User: How can a nanobody grip a patch of strands and loops where an exposed tryptophan and other nonpolar side chains sit among lysines and glutamates?

The target is translation initiation factor 2 subunit beta: MKYEELLKRAMSLIPKEVKDRERFEVPSVSSSIQGNKTIVHNFLKICNYLNRDPKHVMKFFDRELATVGVLEDQRAVFVGRFSNSLLQKKLEKYVQEFVLCKECGKPDTKIVKEGRISMLKCTACGAWRPVRTIK

The starting nanobody is: EVQLVESGGGLVQPGGSLTLSCAASGSTISSYNMAWYRQAPGKKRELVAGITARGSAFYMDSVKGRFTISRDNAKNSVYLQMNSLRAEDTAVYYCAAYDSRSDDGGKRYWGQGTLVTVSS

The two are predicted to dock like this:
Amino acid sequence: MKYEELLKRAMSLIPKEVKDRERFEVPSVSSSIQGNKTIVHNFLKICNYLNRDPKHVMKFFDRELATVGVLEDQRAVFVGRFSNSLLQKKLEKYVQEFVLCKECGKPDTKIVKEGRISMLKCTACGAWRPVRTIK
Amino acid sequence: EVQLVESGGGLVQPGGSLTLSCAASGSTISSYNMAWYRQAPGKKRELVAGITARGSAFYMDSVKGRFTISRDNAKNSVYLQMNSLRAEDTAVYYCAAYDSRSDDGGKRYWGQGTLVTVSS
């Protein structure tokens, strides 16, 4: 069952007040290829929705795509030609690894430093775990 | 205010096993995330393993598969089972506690440590 279909079903079964607090969908990537560059038009909107530092998200994409990206206004510009579906798959990987709490499944998380280690802390249930440092 | 006392350290041969205990007093640990840290001579204290108030455990790569953290809230205690010990595991091991509900972890409490020496 696709994630989107599962989410739609769950949303239809949940009272409105719960929906306002708990509905989360992985954002859709809006992208185009221009020559030897790929532009993610809604990059900052994605980062804001995920409540993540754009530098952290950018570094993830740089490593996953083996390229260099820059933030240009609201958009990310990567060297190379990358399909929208590849970018979407990489964004879904980011969410699973760096956004979702493994204990309660909620996206109400933040990355904090504990000494040299980056920790993902869930503000909904209090769980925490280490996440890798993106180098 | 919670107080933590570690025990179970000692001298063990490479490949051996040891169980560390952390007894808490002053407050129950049921709402605390608990962790084990270690500090080798001349090195900075490093995280080894942690366990959430609800019982989910995580491990640093250097000990994953060899160490197991557990908690027993009824005994107000946390344990670290250490198997397949190596010379690199030689360190003073510290228990730490902090409130799982605090945004920044709140005040953290530390034990005095227990020495583990892995040597033939």

Model: It has to cover the nonpolar surface while giving the polar groups partners. At the start, binder Asn33, Thr52, Phe58 and Tyr98 surround target Trp128, CDR2 meets target Glu103, and binder Arg108 pairs with target Glu114. Numbering is sequential along each chain, not an antibody scheme. Every structure and outcome here is a prediction, with no measurement behind it.

User: Assess whether the binder mutation Gly105Val damages binding.

Model: It doesn't; predicted binding improves. In CDR3, Gly105 only grazes target Lys121, whereas valine rests against target Val112, plausibly adding useful nonpolar contact. Elsewhere, binder Ala35 reaches target Trp128 and binder Tyr98 hydrogen-bonds to target Glu114, while binder Phe58 leaves target Met119. This becomes the running best, the design on which each new step builds.

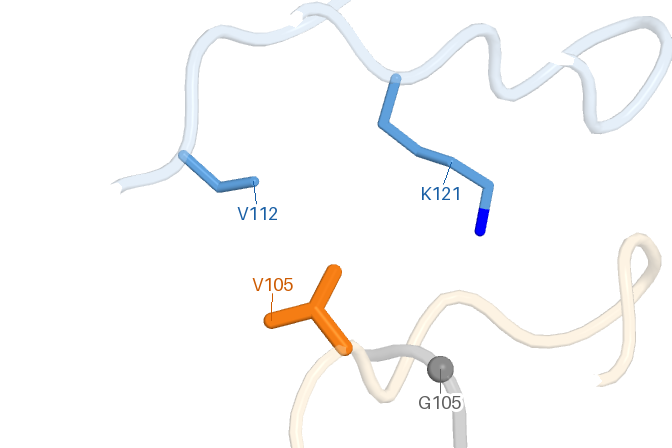
Gly105Val is shown with the old residue in gray, the new one in orange, and target Val112 and Lys121 in blue. These views use one predicted model apiece and draw its polar contacts as dashes; the discussion ignores those that don't recur across predictions.

User: Does Asn33His + Arg54Lys + Tyr98Gln represent an improvement?

Model: No, a large predicted regression. Before the change, binder Asn33 in CDR1 hydrogen-bonds to the backbone of target Gly126, binder Arg54 forms a salt bridge with target Glu103, and both Asn33 and Tyr98 lie against target Trp128. The variant has no reliable pose, and this step cannot apportion the blame.

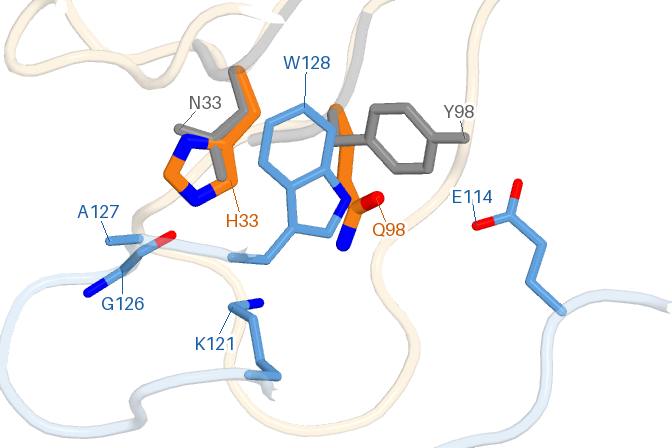
Asn33His + Tyr98Gln is overlaid on the earlier pose, near target Glu114, Gly126 and Trp128.

User: Does Ser56Arg leave binding intact?

Model: No, it severely impairs predicted binding. Ser56 in CDR2 lightly touches target Glu103, so a positive charge might seem welcome, yet the variant cannot be placed with confidence. Arginine may be too bulky here.

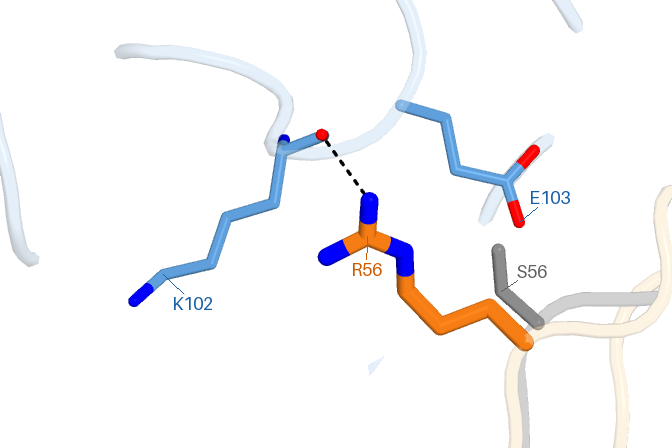
Ser56Arg is shown beside target Lys102 and Glu103.

User: Assess whether Phe58Tyr damages binding.

Model: It does; modelled binding suffers greatly. Phe58 in CDR2 lies across target Trp128, Arg129 and Pro130. Tyrosine adds only a hydroxyl, but no dependable pose remains, suggesting little room for an extra polar group.

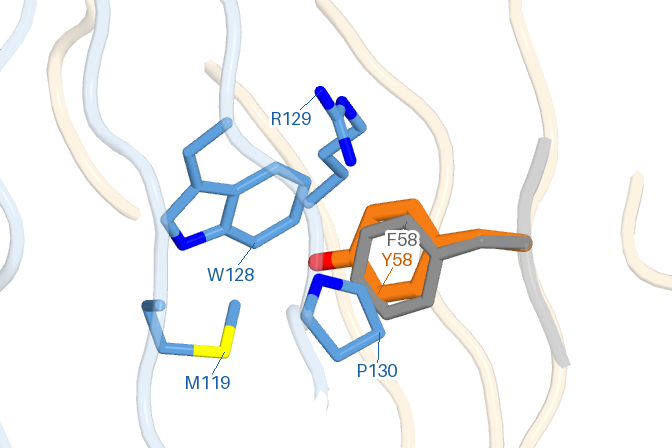
Phe58Tyr is overlaid on the earlier pose, near target Met119, Trp128, Arg129 and Pro130.

User: Is Phe58Ile an improvement?

Model: No, a large computed regression, with no trustworthy pose. Isoleucine is still nonpolar, but its branched shape probably cannot replace a flat ring against target Trp128, Arg129 and Pro130.

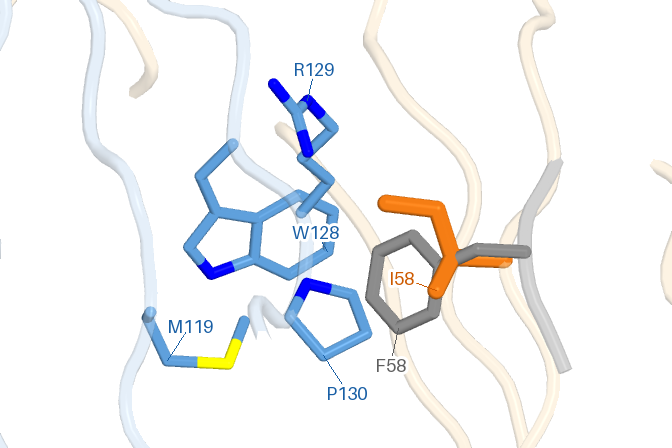
Phe58Ile is overlaid on the earlier pose, near target Met119, Trp128, Arg129 and Pro130.

User: Does Arg108Gly leave binding intact?

Model: No, predicted binding falls sharply. Arg108 in CDR3 leans on target Glu114 and forms a salt bridge with it, while glycine makes no lasting target contact. Losing that charge pair is the likely cost, and a new contact between binder Thr52 and target Glu103 does not make up for it.

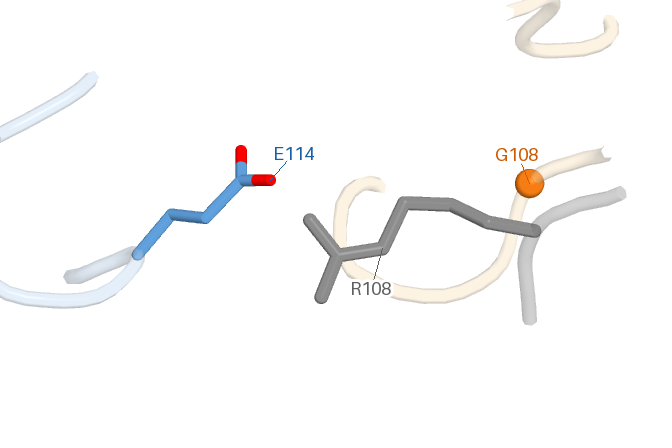
Arg108Gly is shown beside target Glu114.

User: Assess whether Ile51Leu damages binding.

Model: It does; binding is predicted to suffer. Either side chain at this CDR2 position only brushes target Trp128, and binder Thr52 and Ser56 actually gain contact with target Glu103. The contacts don't explain the loss. The running best still carries Gly105Val alone.

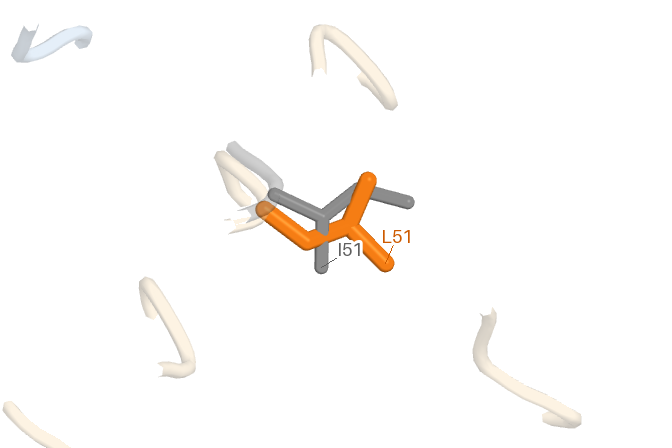
Ile51Leu is shown with no target residue near enough to draw.

User: Does Tyr98Leu + Ser100His + Ser102Lys represent an improvement?

Model: Yes, a predicted improvement, and the new running best. In CDR3, Leu98 stays against target Trp128 but gives up tyrosine's hydrogen bond to target Glu114. His100 touches target Gly126 as serine does, and Lys102 loses the backbone hydrogen bond to target Lys121.

Binder Thr52 and Phe58 gain contact with target Glu103 and Met119, respectively, while binder Val105 leaves target Val112. Leucine may suit the tryptophan's nonpolar face, but no single mutation can take the credit.

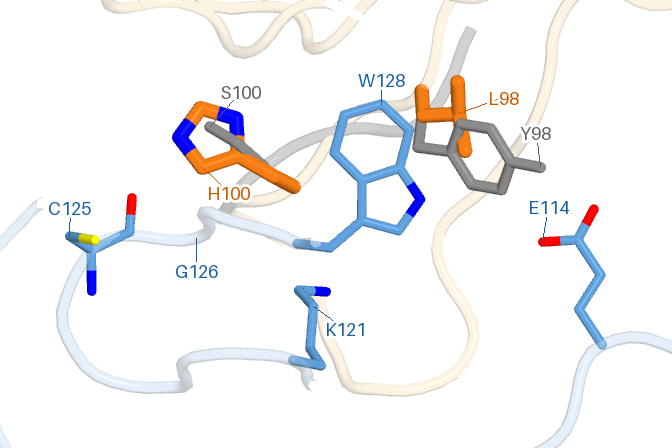
Tyr98Leu + Ser100His is shown with target Glu114, Lys121, Gly126 and Trp128.

User: Does His100Ser + Lys102Asp leave binding intact?

Model: Yes, and it improves modelled binding. The restored Ser100 still touches target Gly126, and both it and Asp102 make backbone hydrogen bonds to target Lys121. Binder Asp103 gains a backbone hydrogen bond to target Lys110 and contact with target Thr123. Binder Val105 returns to target Val112, though binder Thr52 loses its packing against target Glu103.

An acidic loop may sit better near these lysines, but the two mutations are not separated. The running best now differs from the start by Tyr98Leu + Ser102Asp + Gly105Val.

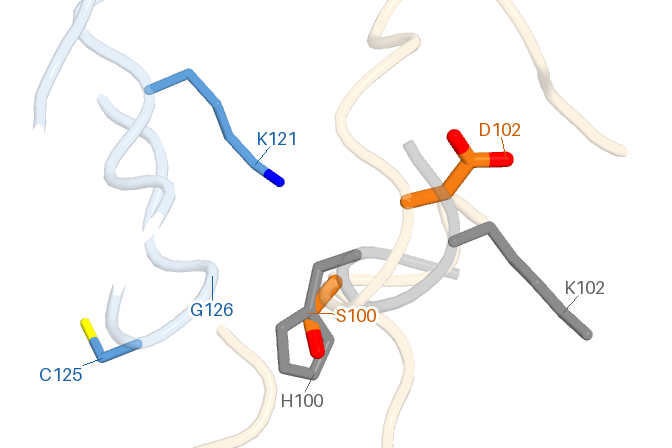
His100Ser + Lys102Asp is shown with target Lys121, Cys125 and Gly126.

User: Assess whether Ile51Tyr + Arg54Glu damages binding.

Model: It does; predicted binding suffers badly, and the pose becomes uncertain. Binder Ile51 hardly reaches target Trp128, while binder Arg54 rests on target Glu103. Glutamate could repel that acid, or tyrosine could distort CDR2, or both.

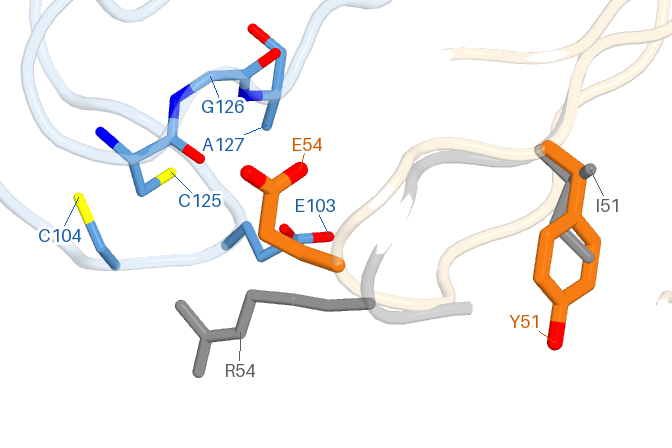
Ile51Tyr + Arg54Glu is overlaid on the earlier pose, near target Glu103, Cys104 and Cys125.

User: Is Ser100Asp an improvement?

Model: No, a large predicted regression, without a reliable pose. Binder Ser100 sits against target Gly126 and makes a backbone hydrogen bond to target Lys121. Despite that nearby lysine, such close quarters may not accommodate a carboxylate. Size alone is an unlikely reason, since an earlier running best has histidine here.

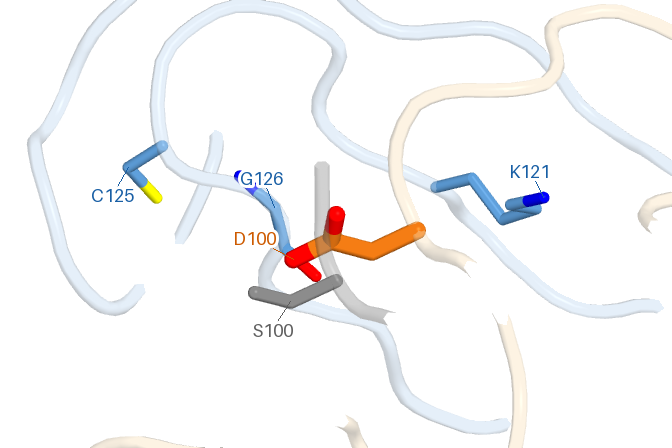
Ser100Asp is shown with target Lys121, Cys125 and Gly126.

User: Does Phe58Val leave binding intact?

Model: No, it greatly impairs computed binding and leaves no convincing pose. Valine probably cannot span target Trp128, Arg129 and Pro130. Together with tyrosine and isoleucine, it suggests that this spot favors a flat ring without a polar tip.

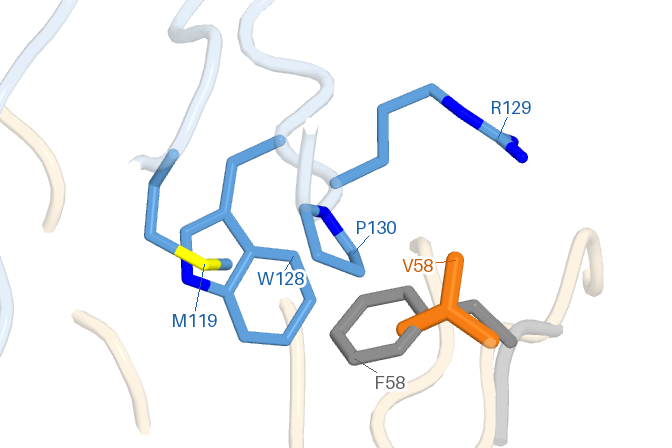
Phe58Val is overlaid on the earlier pose, near target Met119, Trp128, Arg129 and Pro130.

User: Assess whether Arg54Lys damages binding.

Model: It doesn't; predicted binding is about the same. Lysine lies against target Glu103 as arginine does, so either long, positive side chain seems to serve. The running best keeps Arg54.

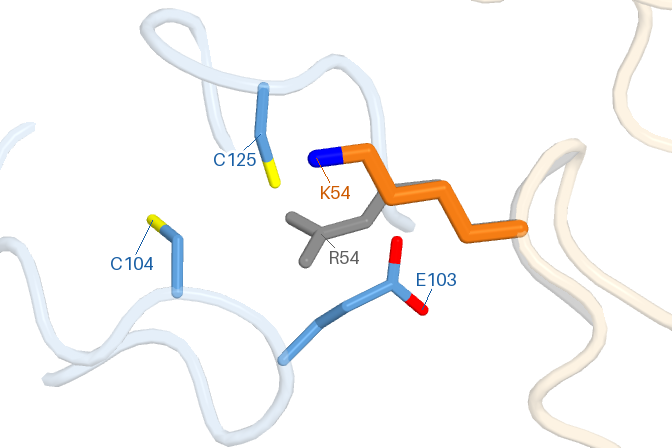
Arg54Lys is shown with target Glu103, Cys104 and Cys125.

User: Does Val105Pro + Arg108Lys represent an improvement?

Model: No; modelled binding is neither clearly better nor worse. Proline keeps the contact with target Val112, though not with target Lys121, and lysine preserves the salt bridge to target Glu114. Each appears to supply much the same chemistry as the residue it replaces. Neither is carried forward.

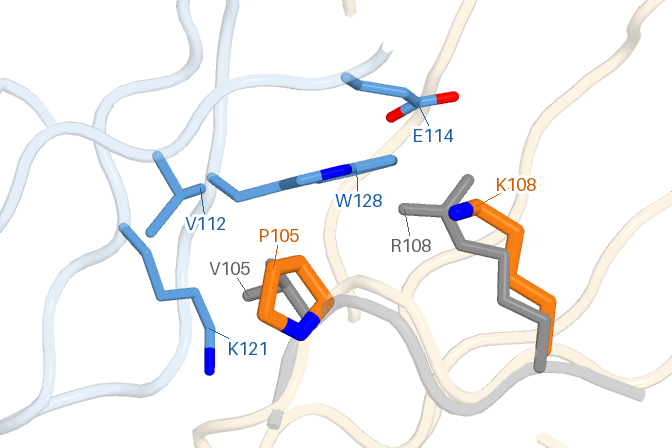
Val105Pro + Arg108Lys is shown with target Val112, Glu114, Lys121 and Trp128.

User: Does Gly50Ala + Arg54Phe + Leu98Gln leave binding intact?

Model: No, it is predicted to impair binding severely, with no dependable pose. In the running best, binder Gly50 skims target Trp128, binder Leu98 presses against it, and binder Arg54 meets target Glu103. Crowding at 50, lost charge at 54 or added polarity at 98 could each contribute.

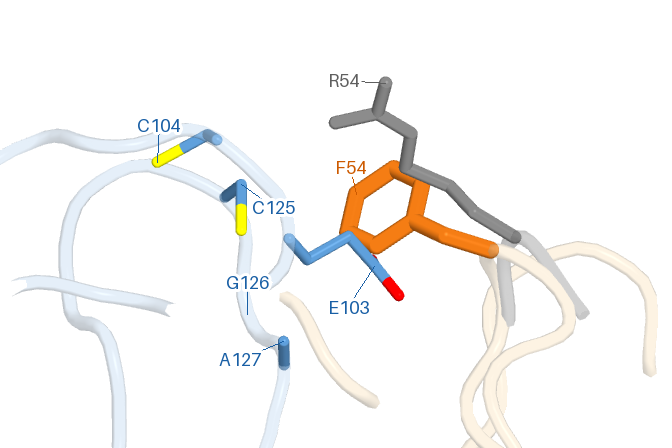
Arg54Phe is overlaid on the earlier pose, near target Glu103, Cys104 and Cys125.

User: Assess whether Asn33Phe + Arg54Asn + Arg108Lys damages binding.

Model: It does; computed binding suffers heavily, and the variant cannot be placed reliably. Phenylalanine cannot reproduce asparagine's hydrogen bond to target Gly126, and Asn54 offers target Glu103 no positive charge. Lys108 is less suspect, since it keeps the salt bridge to target Glu114 in the previous step.

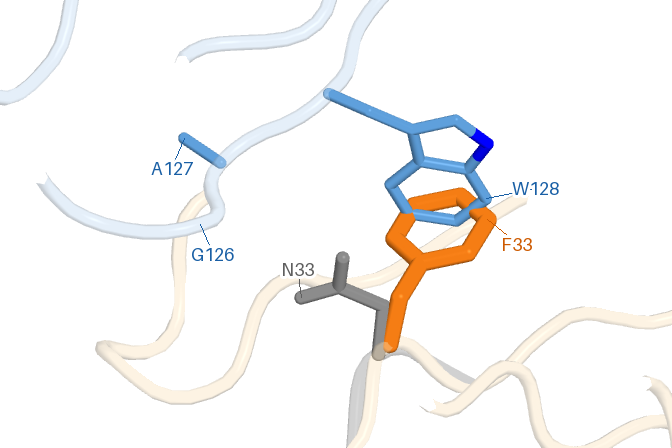
Asn33Phe is overlaid on the earlier pose, near target Gly126, Ala127 and Trp128.

User: Is Asn33Asp + Ser56Asp + Val105Thr an improvement?

Model: No, a large predicted regression, with an uncertain pose. Binder Asn33 and Ser56 hydrogen-bond to the target's Gly126 backbone and Glu103, respectively. Aspartate's charged side chain cannot donate such bonds and may repel the glutamate, while threonine brings polarity to the contact with target Val112 and Lys121. Their separate effects are unknown.

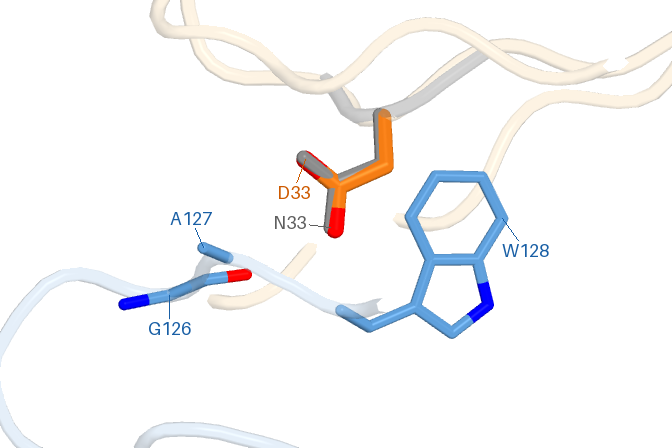
Asn33Asp is overlaid on the earlier pose, near target Gly126, Ala127 and Trp128.

User: Does Asn33His + Arg54Lys + Leu98His leave binding intact?

Model: No, expected binding drops steeply, and no credible pose emerges. Arg54Lys alone is tolerated beside target Glu103, so suspicion falls on one or both histidines. Each replaces a residue lying against target Trp128, and His33 may also forfeit the hydrogen bond to target Gly126.

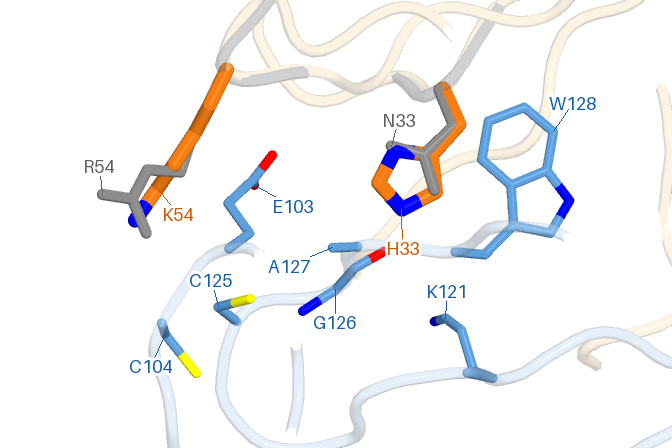
Asn33His + Arg54Lys is overlaid on the earlier pose, near target Glu103, Gly126 and Trp128.

User: Which design is best overall?

Model: The best is the one carrying Tyr98Leu + Ser102Asp + Gly105Val: EVQLVESGGGLVQPGGSLTLSCAASGSTISSYNMAWYRQAPGKKRELVAGITARGSAFYMDSVKGRFTISRDNAKNSVYLQMNSLRAEDTAVYYCAALDSRDDDVGKRYWGQGTLVTVSS

It is predicted to bind far better than the start, with moderate confidence in the modelled interface.

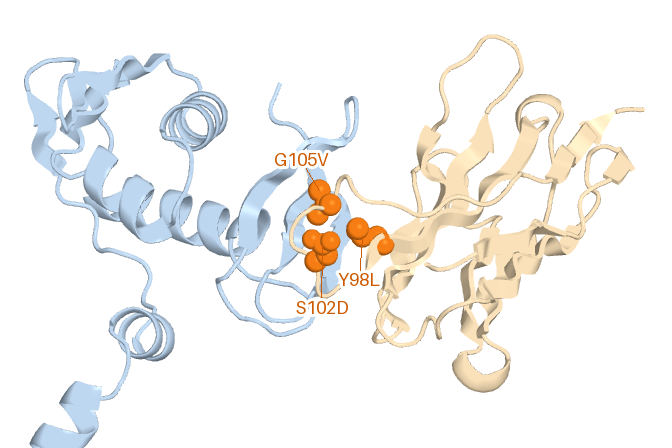
The final complex is shown with the target in pale blue, the binder in pale orange, and side chains that differ from the start as orange spheres.

User: What does this target want from a binder?

Model: The predictions favor a close fit around target Trp128, with binder Phe58 as the best-supported requirement. Leu98 and the hydrogen-bonding Asn33 flank the same tryptophan, though their evidence comes only from combined mutations. Binder framework residues Leu47 and Met60 cover target Ile117, and binder Tyr37 hydrogen-bonds to target Glu114, but these go untested.

Around that core, the predictions favor a positive side chain at binder 108 for target Glu114, and arginine or lysine at 54 with a small serine at 56 for target Glu103. In CDR3, they favor a compact nonpolar residue at 105 against target Val112, and a loop of Ser100, Asp102 and Asp103 whose backbone bonds to target Lys121 and Lys110.

They argue against tyrosine, isoleucine or valine at binder 58, arginine at 56, aspartate at 100, glycine at 108 and even leucine at 51. A nearby opposite charge on the target is not enough to justify adding a charged side chain.